Side-chain changes in a nanobody against a tRNA methyltransferase

Our starting design is a nanobody that sits against a bacterial tRNA (cytidine(34)-2'-O)-methyltransferase, mostly on surface loops. Every structure and outcome here is a computed prediction about that interface, and nothing is measured.

The target: MNIDAPLLRLALYQPDIPQNVGAAIRLCACLDLGLDVIEPCGFPWDERKVRGAAMDYFDKLSPVRHSSWNTFRETYRDKGRVLLLTTQSDLSYSRMRFLPGDILLTGRESAGVPESVHDAADMRIGIPMAAGLRSLNVINAAAMVLGEALRQTRWNITPGSDKKQGSVLKAKDADP

The starting nanobody: EVQLVESGGGLVQAGGSLRLSCVASGISIESSSLAWYRQPPGNERDWVATIFKKRLYYADSVKGRFTVSRDNAKNTLYLQMNSLEPEDTATYYCWDERRRIWGQGTLVTVSS

In silico complex, binder last:
């Protein structure tokens, strides 16, 4: 079967908080995105805690788990660009040209990514923020960026067009 | 220092072809995410095509008519433009996405 353009992916670098992994599972399942977790996590991987945070979506999407940054890089070496979401970049995601198969990389909640990961990323992008405010929750930030990436690559190629290229979310999926 | 220099633009009749070149210095194009953009007169720059490793991406408006390629030995990116239309009239720019560096551009004019 012939496949549409490669999926956008979210990759979590050594996540510290199981609730954020659960939120990422839900986000990626709902939006038909790939999900990668780069180990070691800052918590013991416990299916019960991750399942609790992901609710029903855990059965719909299991993240691809990589034992290390190097294993992740080898898996995707010739596939998609790795776009690091970081507060250290002055390139707003809203001015970024996204491509099918792009991989959005987010850092640890408490510590971001090591300098070697910063240097290895193909692109570094940020979210403009009000002066003097602290950073966003990592999954909320990822959702903003992936929403724009989906607008460009899947949902609407021409600005202002209402053409759809992916699944339409049902209203009940937005309820608590 | 990193520089991108475009060439190969000119005047061509509709239906014709041109090949643009972008010579890079100070970087290796083999490992770079490089793109072609174009700026029609009086308009903003529009994305045309991107090459990243073995992957090629094209705007819908040029797909099937334009081809991106590179010659690593000459450190040069190419844009082969076929079946040109008057709407393809623009200044064409080479762009290094990571370093955010533009070339100076080369003008393509397609006459009816």
């Amino acid at each position: 079967m012939n496949i549409d353009a490669p999926l956008l992916r979210l990759a979590l670098y050594q996540p510290d908080i199981p609730q954020n992994v659960g939120a990422a599972i839900r986000l990626c399942a709902c939006l038909d995105l790939g999900l990668d977790v780069i180990e070691p996590c800052g918590f013991p991987w416990d299916e019960r805690k991750v399942r609790g945070a992901a609710m029903d979506y855990f059965d719909k999407l299991s993240p691809v788990r990589h034992s290390s940054w190097n294993t992740f890089r080898e898996t995707y070496r010739d596939k998609g660009r790795v776009l690091l979401l970081t507060t250290q970049s002055d390139l707003s995601y809203s001015r970024m040209r996204f491509l099918p198969g792009d991989i959005l990389l987010t850092g640890r909640e408490s510590a971001g990514v090591p300098e070697s990961v910063h240097d290895a990323a193909d692109m570094r992008i940020g979210i403009p923020m009000a002066a003097g405010l602290r950073s966003l929750n990592v999954i909320n930030a990822a959702a903003m960026v992936l929403g724009e990436a989906l607008r460009q690559t899947r949902w609407n190629i021409t600005p202002g067009s209402d053409k759809k290229q992916g699944s339409v979310l049902k209203a009940k999926d937005a309820d608590p | 220092e990193v520089q991108l220099v475009e060439s190969g633009g000119g005047l061509v009749q509709a239906g014709g072809s041109l090949r643009l070149s972008c010579v890079a210095s100070g970087i290796s194009i083999e490992s770079s995410s490089l793109a072609w953009y174009r700026q029609p007169p009086g308009n903003e720059r529009d994305w045309v095509a991107t090459i990243f490793k073995k992957r090629l991406y094209y705007a819908d408006s040029v797909k099937g008519r334009f081809t991106v390629s590179r010659d690593n030995a000459k450190n040069t990116l190419y844009l082969q433009m076929n079946s040109l239309e008057p709407e393809d009239t623009a200044t064409y720019y080479c762009w290094d996405e990571r370093r955010r560096i533009w070339g100076q551009g080369t003008l393509v004019t397609v006459s009816s």

Residues are numbered straight along each chain, with no antibody numbering scheme. The binder's CDR2 lies along the target loop from Arg77 to Arg81. Binder Trp47, Thr50 and Tyr57 cover the target's Arg97, Leu99 and Pro100. From CDR3, Glu97 forms a salt bridge with target Arg81, Arg98 reaches target Ala121, and Arg100 rests on target Leu91. Each candidate is made from the best design so far, the current lead, and compared with it. All changes are to the binder.

1. We begin with K53V+R55F in CDR2. Lys53 hydrogen-bonds to the backbone of target Arg77, while Arg55 bonds to the backbone of target Lys79 and lies against that residue. If we apply this pair, predicted binding goes down sharply, and no reliable pose emerges. Neither valine nor phenylalanine has a side chain that can donate a hydrogen bond, so the grip on this loop is probably lost.

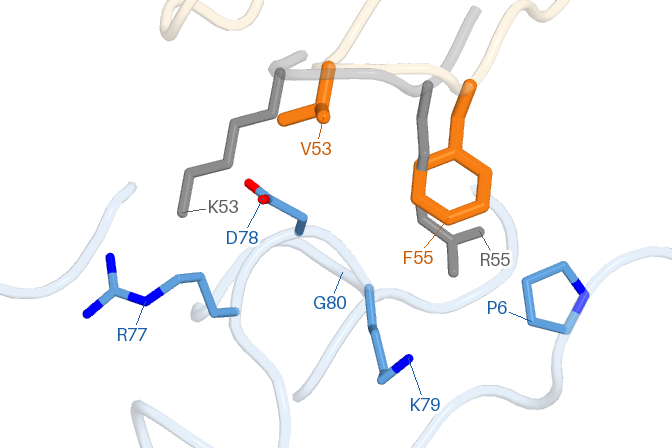
K53V+R55F beside target Arg77, Asp78, Lys79 and Gly80, with old side chains gray, new ones orange and target residues blue. Only one of the repeated predictions is pictured each time, with dashes for its possible hydrogen bonds; only those that persist from model to model count as bonds in the text.

2. Next is F52E+R55D. Phe52 rests on the target's Gly80, Arg81 and Asp122, and Arg55 holds target Lys79. This variant is one to drop: it is predicted to bind far worse, with no convincing placement. Acids might seem suited to a basic loop, but the target also has Asp78 and Asp122 here, and aspartate cannot donate to a backbone carbonyl. Either change could be responsible.

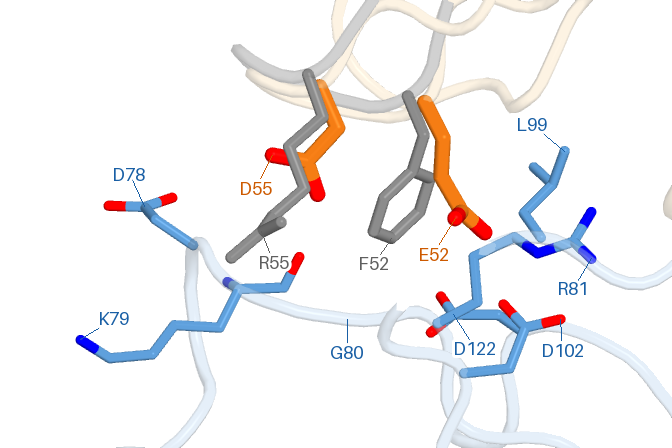
F52E+R55D overlaid on the earlier pose, with target Asp78, Lys79, Gly80, Arg81 and Asp122.

3. F52S, on its own, removes the ring that covers target Gly80, Arg81 and Asp122. The model reports essentially unaltered binding, so the starting design remains the lead. Ser52 touches only Arg81, and the pose shifts. Binder Lys53 gains a bond to the backbone of target Gly80 and a salt bridge with Asp122, while binder Arg55 trades its backbone bond to target Lys79 for contact with Pro6. The neighbours seem to compensate for the missing ring.

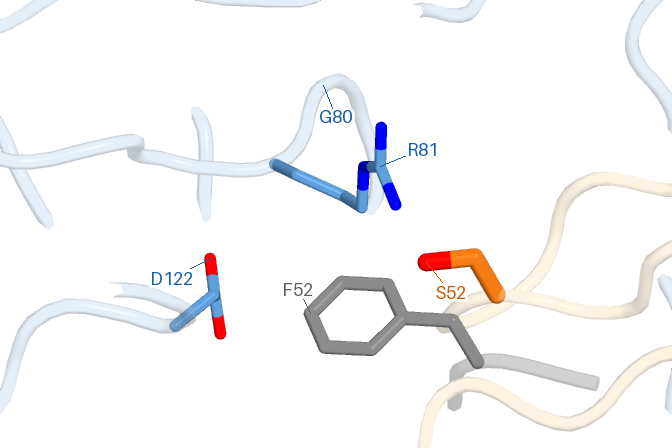
F52S with target Gly80, Arg81 and Asp122.

4. Over in CDR3, we try R98T. Arg98 bonds to the backbone of target Ala121 and sits close to another positive charge, target Arg124. With this change, predicted binding goes up, and we have a new lead. Thr98 only grazes target Asp122, Met123 and Arg124, while binder Tyr57 gains a backbone bond to target Pro100. A small, neutral side chain probably fits more easily beside this strand and avoids repelling Arg124.

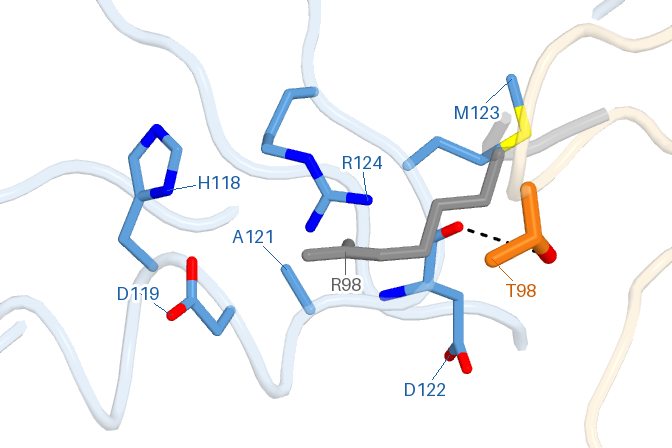
R98T with target Ala121, Asp122, Met123 and Arg124.

5. Now K53R, where the lysine lies against target Arg77 and bonds to its backbone. The variant brings no real gain or loss in predicted binding, and the lead stays. In a shifted pose, Arg53 keeps both interactions but brings its charge near target Arg73 and Arg77. That repulsion may cancel whatever the larger side chain offers.

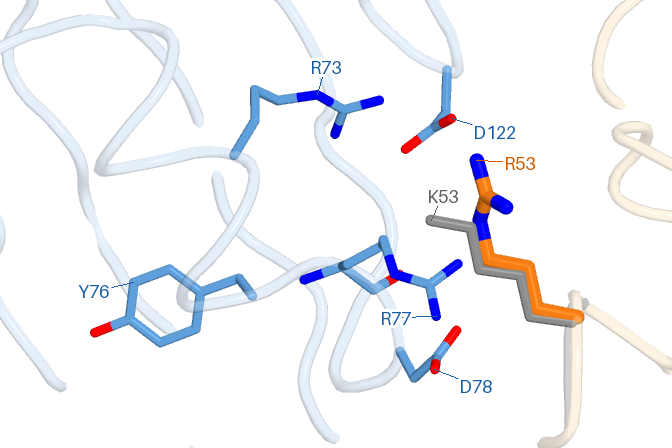
K53R with target Arg73, Arg77 and Asp78.

6. Take S33L+F52M. Ser33, in CDR1, hydrogen-bonds to target Arg81, and Phe52 lies against the same arginine, along with Gly80 and Asp122. The model's answer is severely impaired binding, without a dependable pose. Since the ring at 52 could be spared earlier, I suspect leucine, which adds bulk and cannot bond to Arg81. Methionine is not tested alone, however.

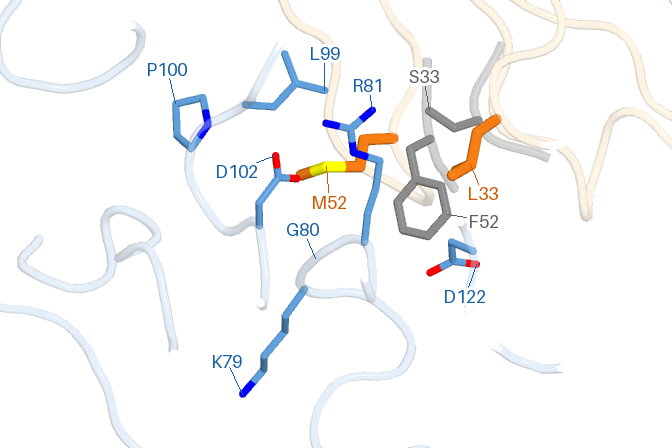
S33L+F52M with target Gly80, Arg81 and Asp122.

7. E97T replaces the glutamate that pairs with target Arg81 and touches Met123. If we make this substitution, predicted binding falls steeply, and the complex no longer settles into a credible arrangement. Here a single change accounts for the result. Threonine is shorter and uncharged, which suggests that the salt bridge to Arg81 anchors the interface.

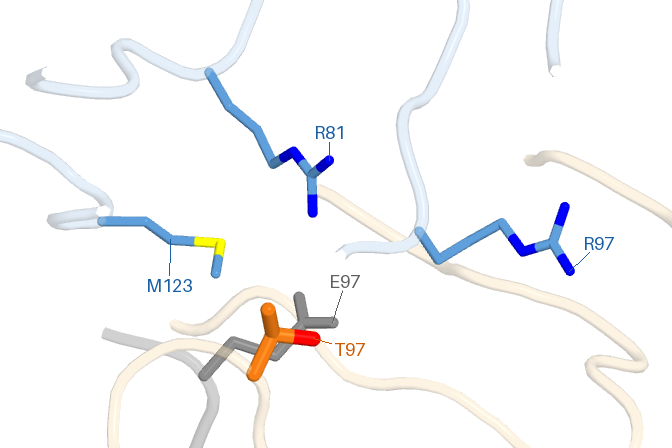
E97T with target Arg81, Arg97 and Met123.

8. We return to CDR2 with F52I+R55Y. Phe52 covers target Gly80, Arg81 and Asp122, and in this lead Arg55 leans on target Lys79. We drop this variant, as it is predicted to bind much worse and finds no trustworthy pose. Branched isoleucine and a stiff tyrosine ring may fit this loop poorly. Losing Arg55 is the common thread with candidates 1 and 2, though always alongside another change.

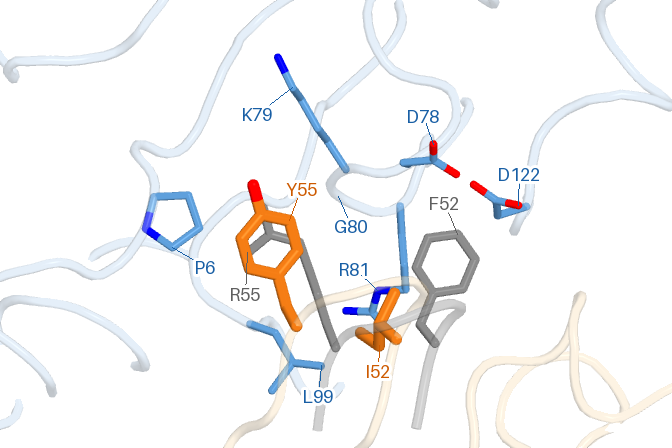
F52I+R55Y with target Lys79, Gly80, Arg81 and Asp122.

9. Consider S33I+I51F. Ser33 bonds to target Arg81, whereas Ile51 has no lasting contact with the target. The model gives impaired binding. The pose moves, Ile33 presses against target Arg81 and Met123, and Phe51 still makes no consistent contact. Binder Lys54 gains a salt bridge with target Asp78. As in candidate 6, a greasy side chain at 33 may be a poor substitute for a hydrogen bond, although Phe51 could also disturb CDR2 from within.

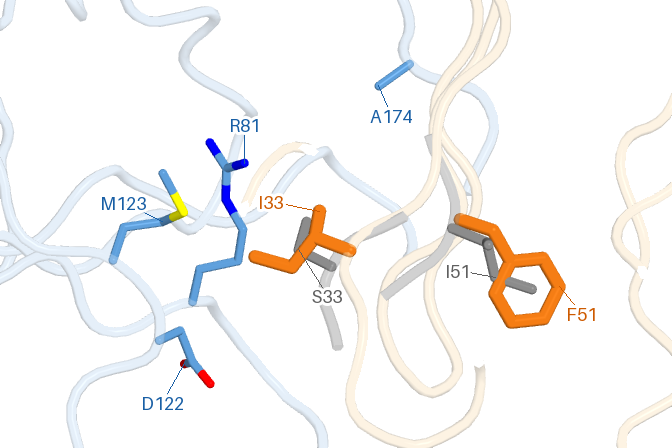
S33I+I51F with target Arg81, Asp122 and Met123.

10. Next comes Y57F+R99E. Tyr57 lies on target Leu99 and Pro100 and bonds to the Pro100 backbone; Arg99 has no regular target partner. If both changes go in, predicted binding rises, and this becomes the current lead. Phe57 keeps the nonpolar contacts without the hydroxyl, and Glu99 also stays clear of the target. The pose shifts, and the backbone of binder Thr98 now bonds to target Arg124. Less positive charge may help near an arginine-rich surface, but we cannot divide the credit.

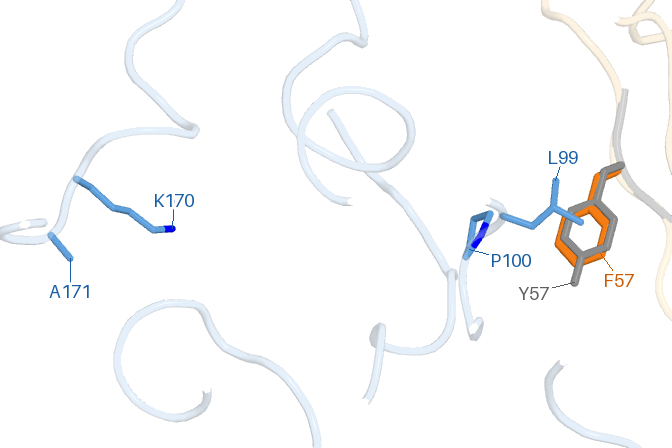
Y57F with target Leu99 and Pro100.

11. Now F57L+R100H. Phe57 covers target Leu99 and Pro100, while Arg100 touches target Leu91 and, in this lead, forms a salt bridge with Asp90. This variant goes out, with far weaker predicted binding and no well-defined pose. Leucine lacks the ring's broad, flat face, and histidine is unlikely to keep the salt bridge. Either loss might matter.

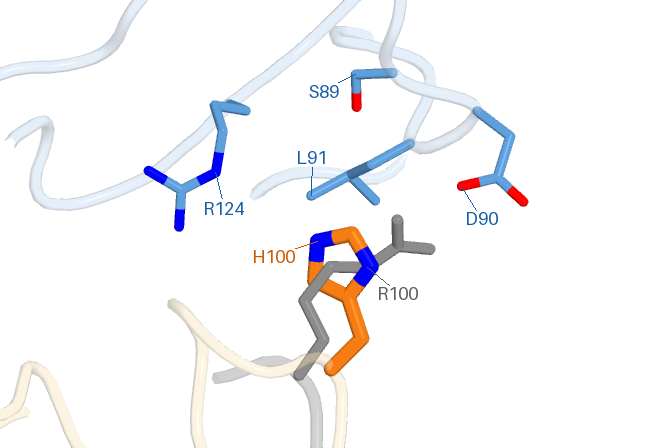
F57L+R100H overlaid on the earlier pose, with target Asp90, Leu91 and Arg124 around binder position 100.

12. T50S+F57L alters two residues that meet target Leu99, with Phe57 also touching Pro100. The model returns heavily impaired binding and cannot place the binder with confidence. Both changes trim the nonpolar cover over Leu99. F57L is shared with the previous candidate, which points toward the ring without proving the case.

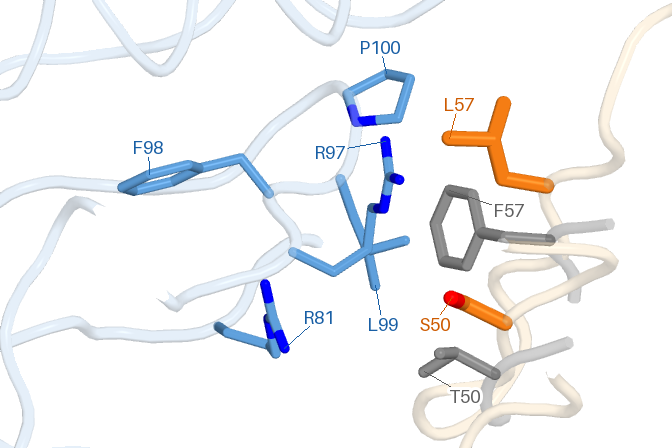
T50S+F57L with target Arg97, Leu99 and Pro100.

13. Then we have R55N+F57P. Arg55 lies along target Lys79 and bonds to its backbone, and Phe57 sits on target Leu99 and Pro100. If we apply these, predicted binding drops a long way, leaving no reliable pose. Asparagine probably lacks the reach of arginine, and proline both removes the aromatic face and constrains the binder's backbone.

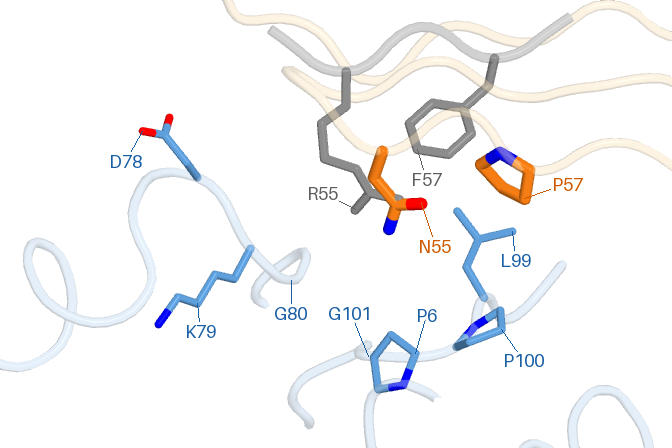
R55N+F57P with target Lys79, Gly80, Leu99 and Pro100.

14. Here is K53R+R100N. Lys53 bonds to the backbone of target Arg77; Arg100 pairs with target Asp90 and rests on Leu91. This variant is a keeper, predicted to bind far better, and it takes the lead. Arg53 keeps the backbone bond, lies against target Arg77 and Asp78, and forms a salt bridge with Asp78, despite Arg73 nearby. Asn100 only brushes target Leu91, which binder Trp95 now contacts, and binder Tyr37 gains a bond to the backbone of target Arg97.

So the Asp90 salt bridge is dispensable, and shortening residue 100 may let the binder settle closer. K53R alone made little difference on an earlier lead, so the gain could come from Asn100, from the pairing, or from Arg53 in its new surroundings.

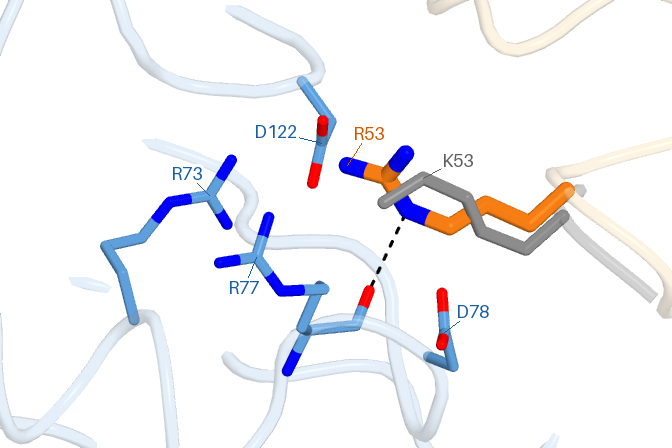
K53R with target Arg73, Arg77, Asp78 and Asp122.

15. We move to F52L+R53S. Phe52 rests on target Gly80, Arg81 and Asp122, while Arg53 holds the Arg77 backbone and pairs with Asp78. The model shows greatly impaired binding, with no convincing placement. Serine is probably too short to reach either partner. In candidate 3 a long, basic residue at 53 seemed to make up for the missing ring, and here both are gone.

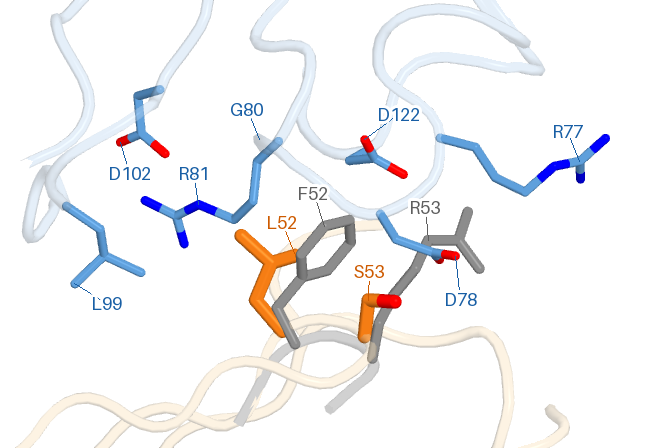
F52L+R53S overlaid on the earlier pose, with target Arg77, Asp78, Gly80, Arg81 and Asp122.

16. Now S31V+T98R. Ser31 just grazes target Asp122. Thr98 by now lies against Asp122 and bonds to its backbone, while its own backbone bonds to target Arg124. With this pair applied, predicted binding goes down. Val31 has no lasting contact, but Arg98 bonds to the target backbone from Asp119 to Asp122 and forms a salt bridge with Asp122, and binder Trp95 gains contact with target Met123.

The pose shifts, though, and binder Ser33, Tyr37 and Arg55 lose their bonds to target Arg81, Arg97 and Pro100, respectively. The long arginine seems to win local contacts at the expense of the wider fit, consistent with candidate 4, although Val31 may contribute.

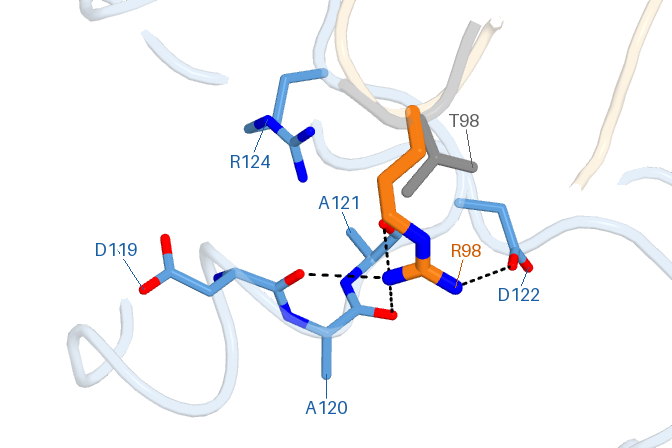
T98R with target Asp119, Ala120, Ala121, Asp122 and Arg124.

17. W95I+T98Y changes the tryptophan resting on target Leu91 and the threonine bonded to target Asp122 and Arg124. We discard this variant, which is predicted to bind far worse. Ile95 loses steady contact with the target, and Tyr98 touches Asp122 without the threonine's hydrogen bonds. As the pose moves, binder Tyr37 also loses its bond to target Arg97. Too little bulk at 95, too much at 98, or both could explain this.

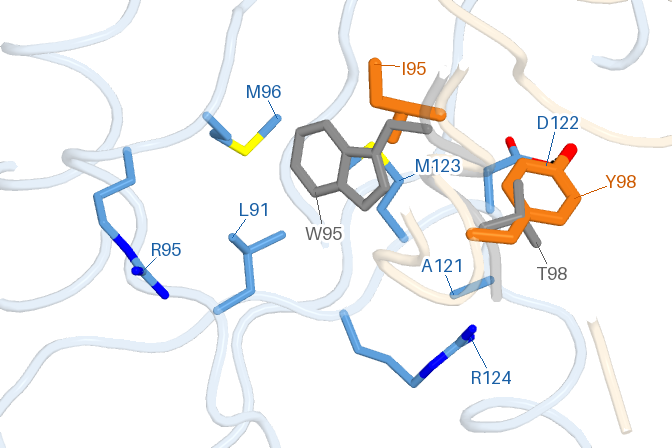
W95I+T98Y with target Leu91, Asp122, Met123 and Arg124.

The best design overall is candidate 14, which carries K53R+Y57F+R98T+R99E+R100N. It is predicted to bind far better than the starting nanobody, and its interface is modelled with confidence.

Its sequence: EVQLVESGGGLVQAGGSLRLSCVASGISIESSSLAWYRQPPGNERDWVATIFRKRLFYADSVKGRFTVSRDNAKNTLYLQMNSLEPEDTATYYCWDETENIWGQGTLVTVSS

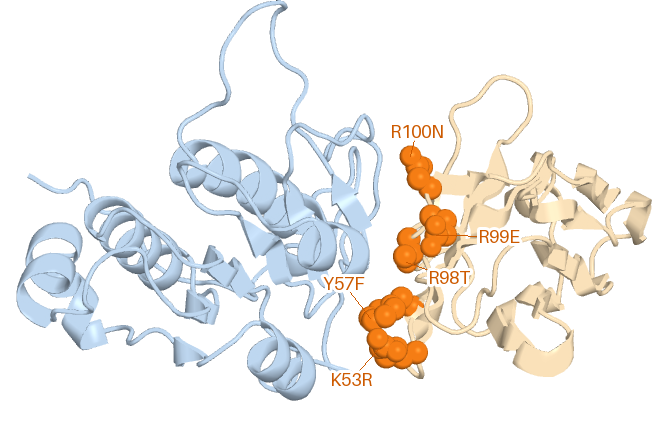
The final complex, with the target pale blue, the binder pale orange and the side chains that differ from the start as orange spheres.

So what does this target want? Most clearly, the predictions favor an acid at binder position 97, reaching target Arg81, supported by a small hydrogen-bonding residue at 33. Along the target's Arg77 to Lys79 loop, they favor long, basic side chains at 53 and 55 that can bond to the backbone, with Arg53 also meeting Asp78. Over target Leu99 and Pro100, they favor an aromatic ring at 57, with Thr50 and Trp47 alongside and Tyr37 bonding to the nearby target backbone.

Beside target Asp122 and Arg124, the predictions favor a compact threonine at binder 98. Near target Leu91, the best design has tryptophan at 95 and the short, neutral asparagine at 100. Phenylalanine stays at 52, although serine is tolerated there in the starting design.

The predictions argue against removing the acid at 97, placing greasy residues at 33, shortening 53, replacing Arg55, losing the ring at 57, or putting bulk at 98. Apart from the changes at 97 and 98, those warnings rest on paired changes, so hold them more loosely.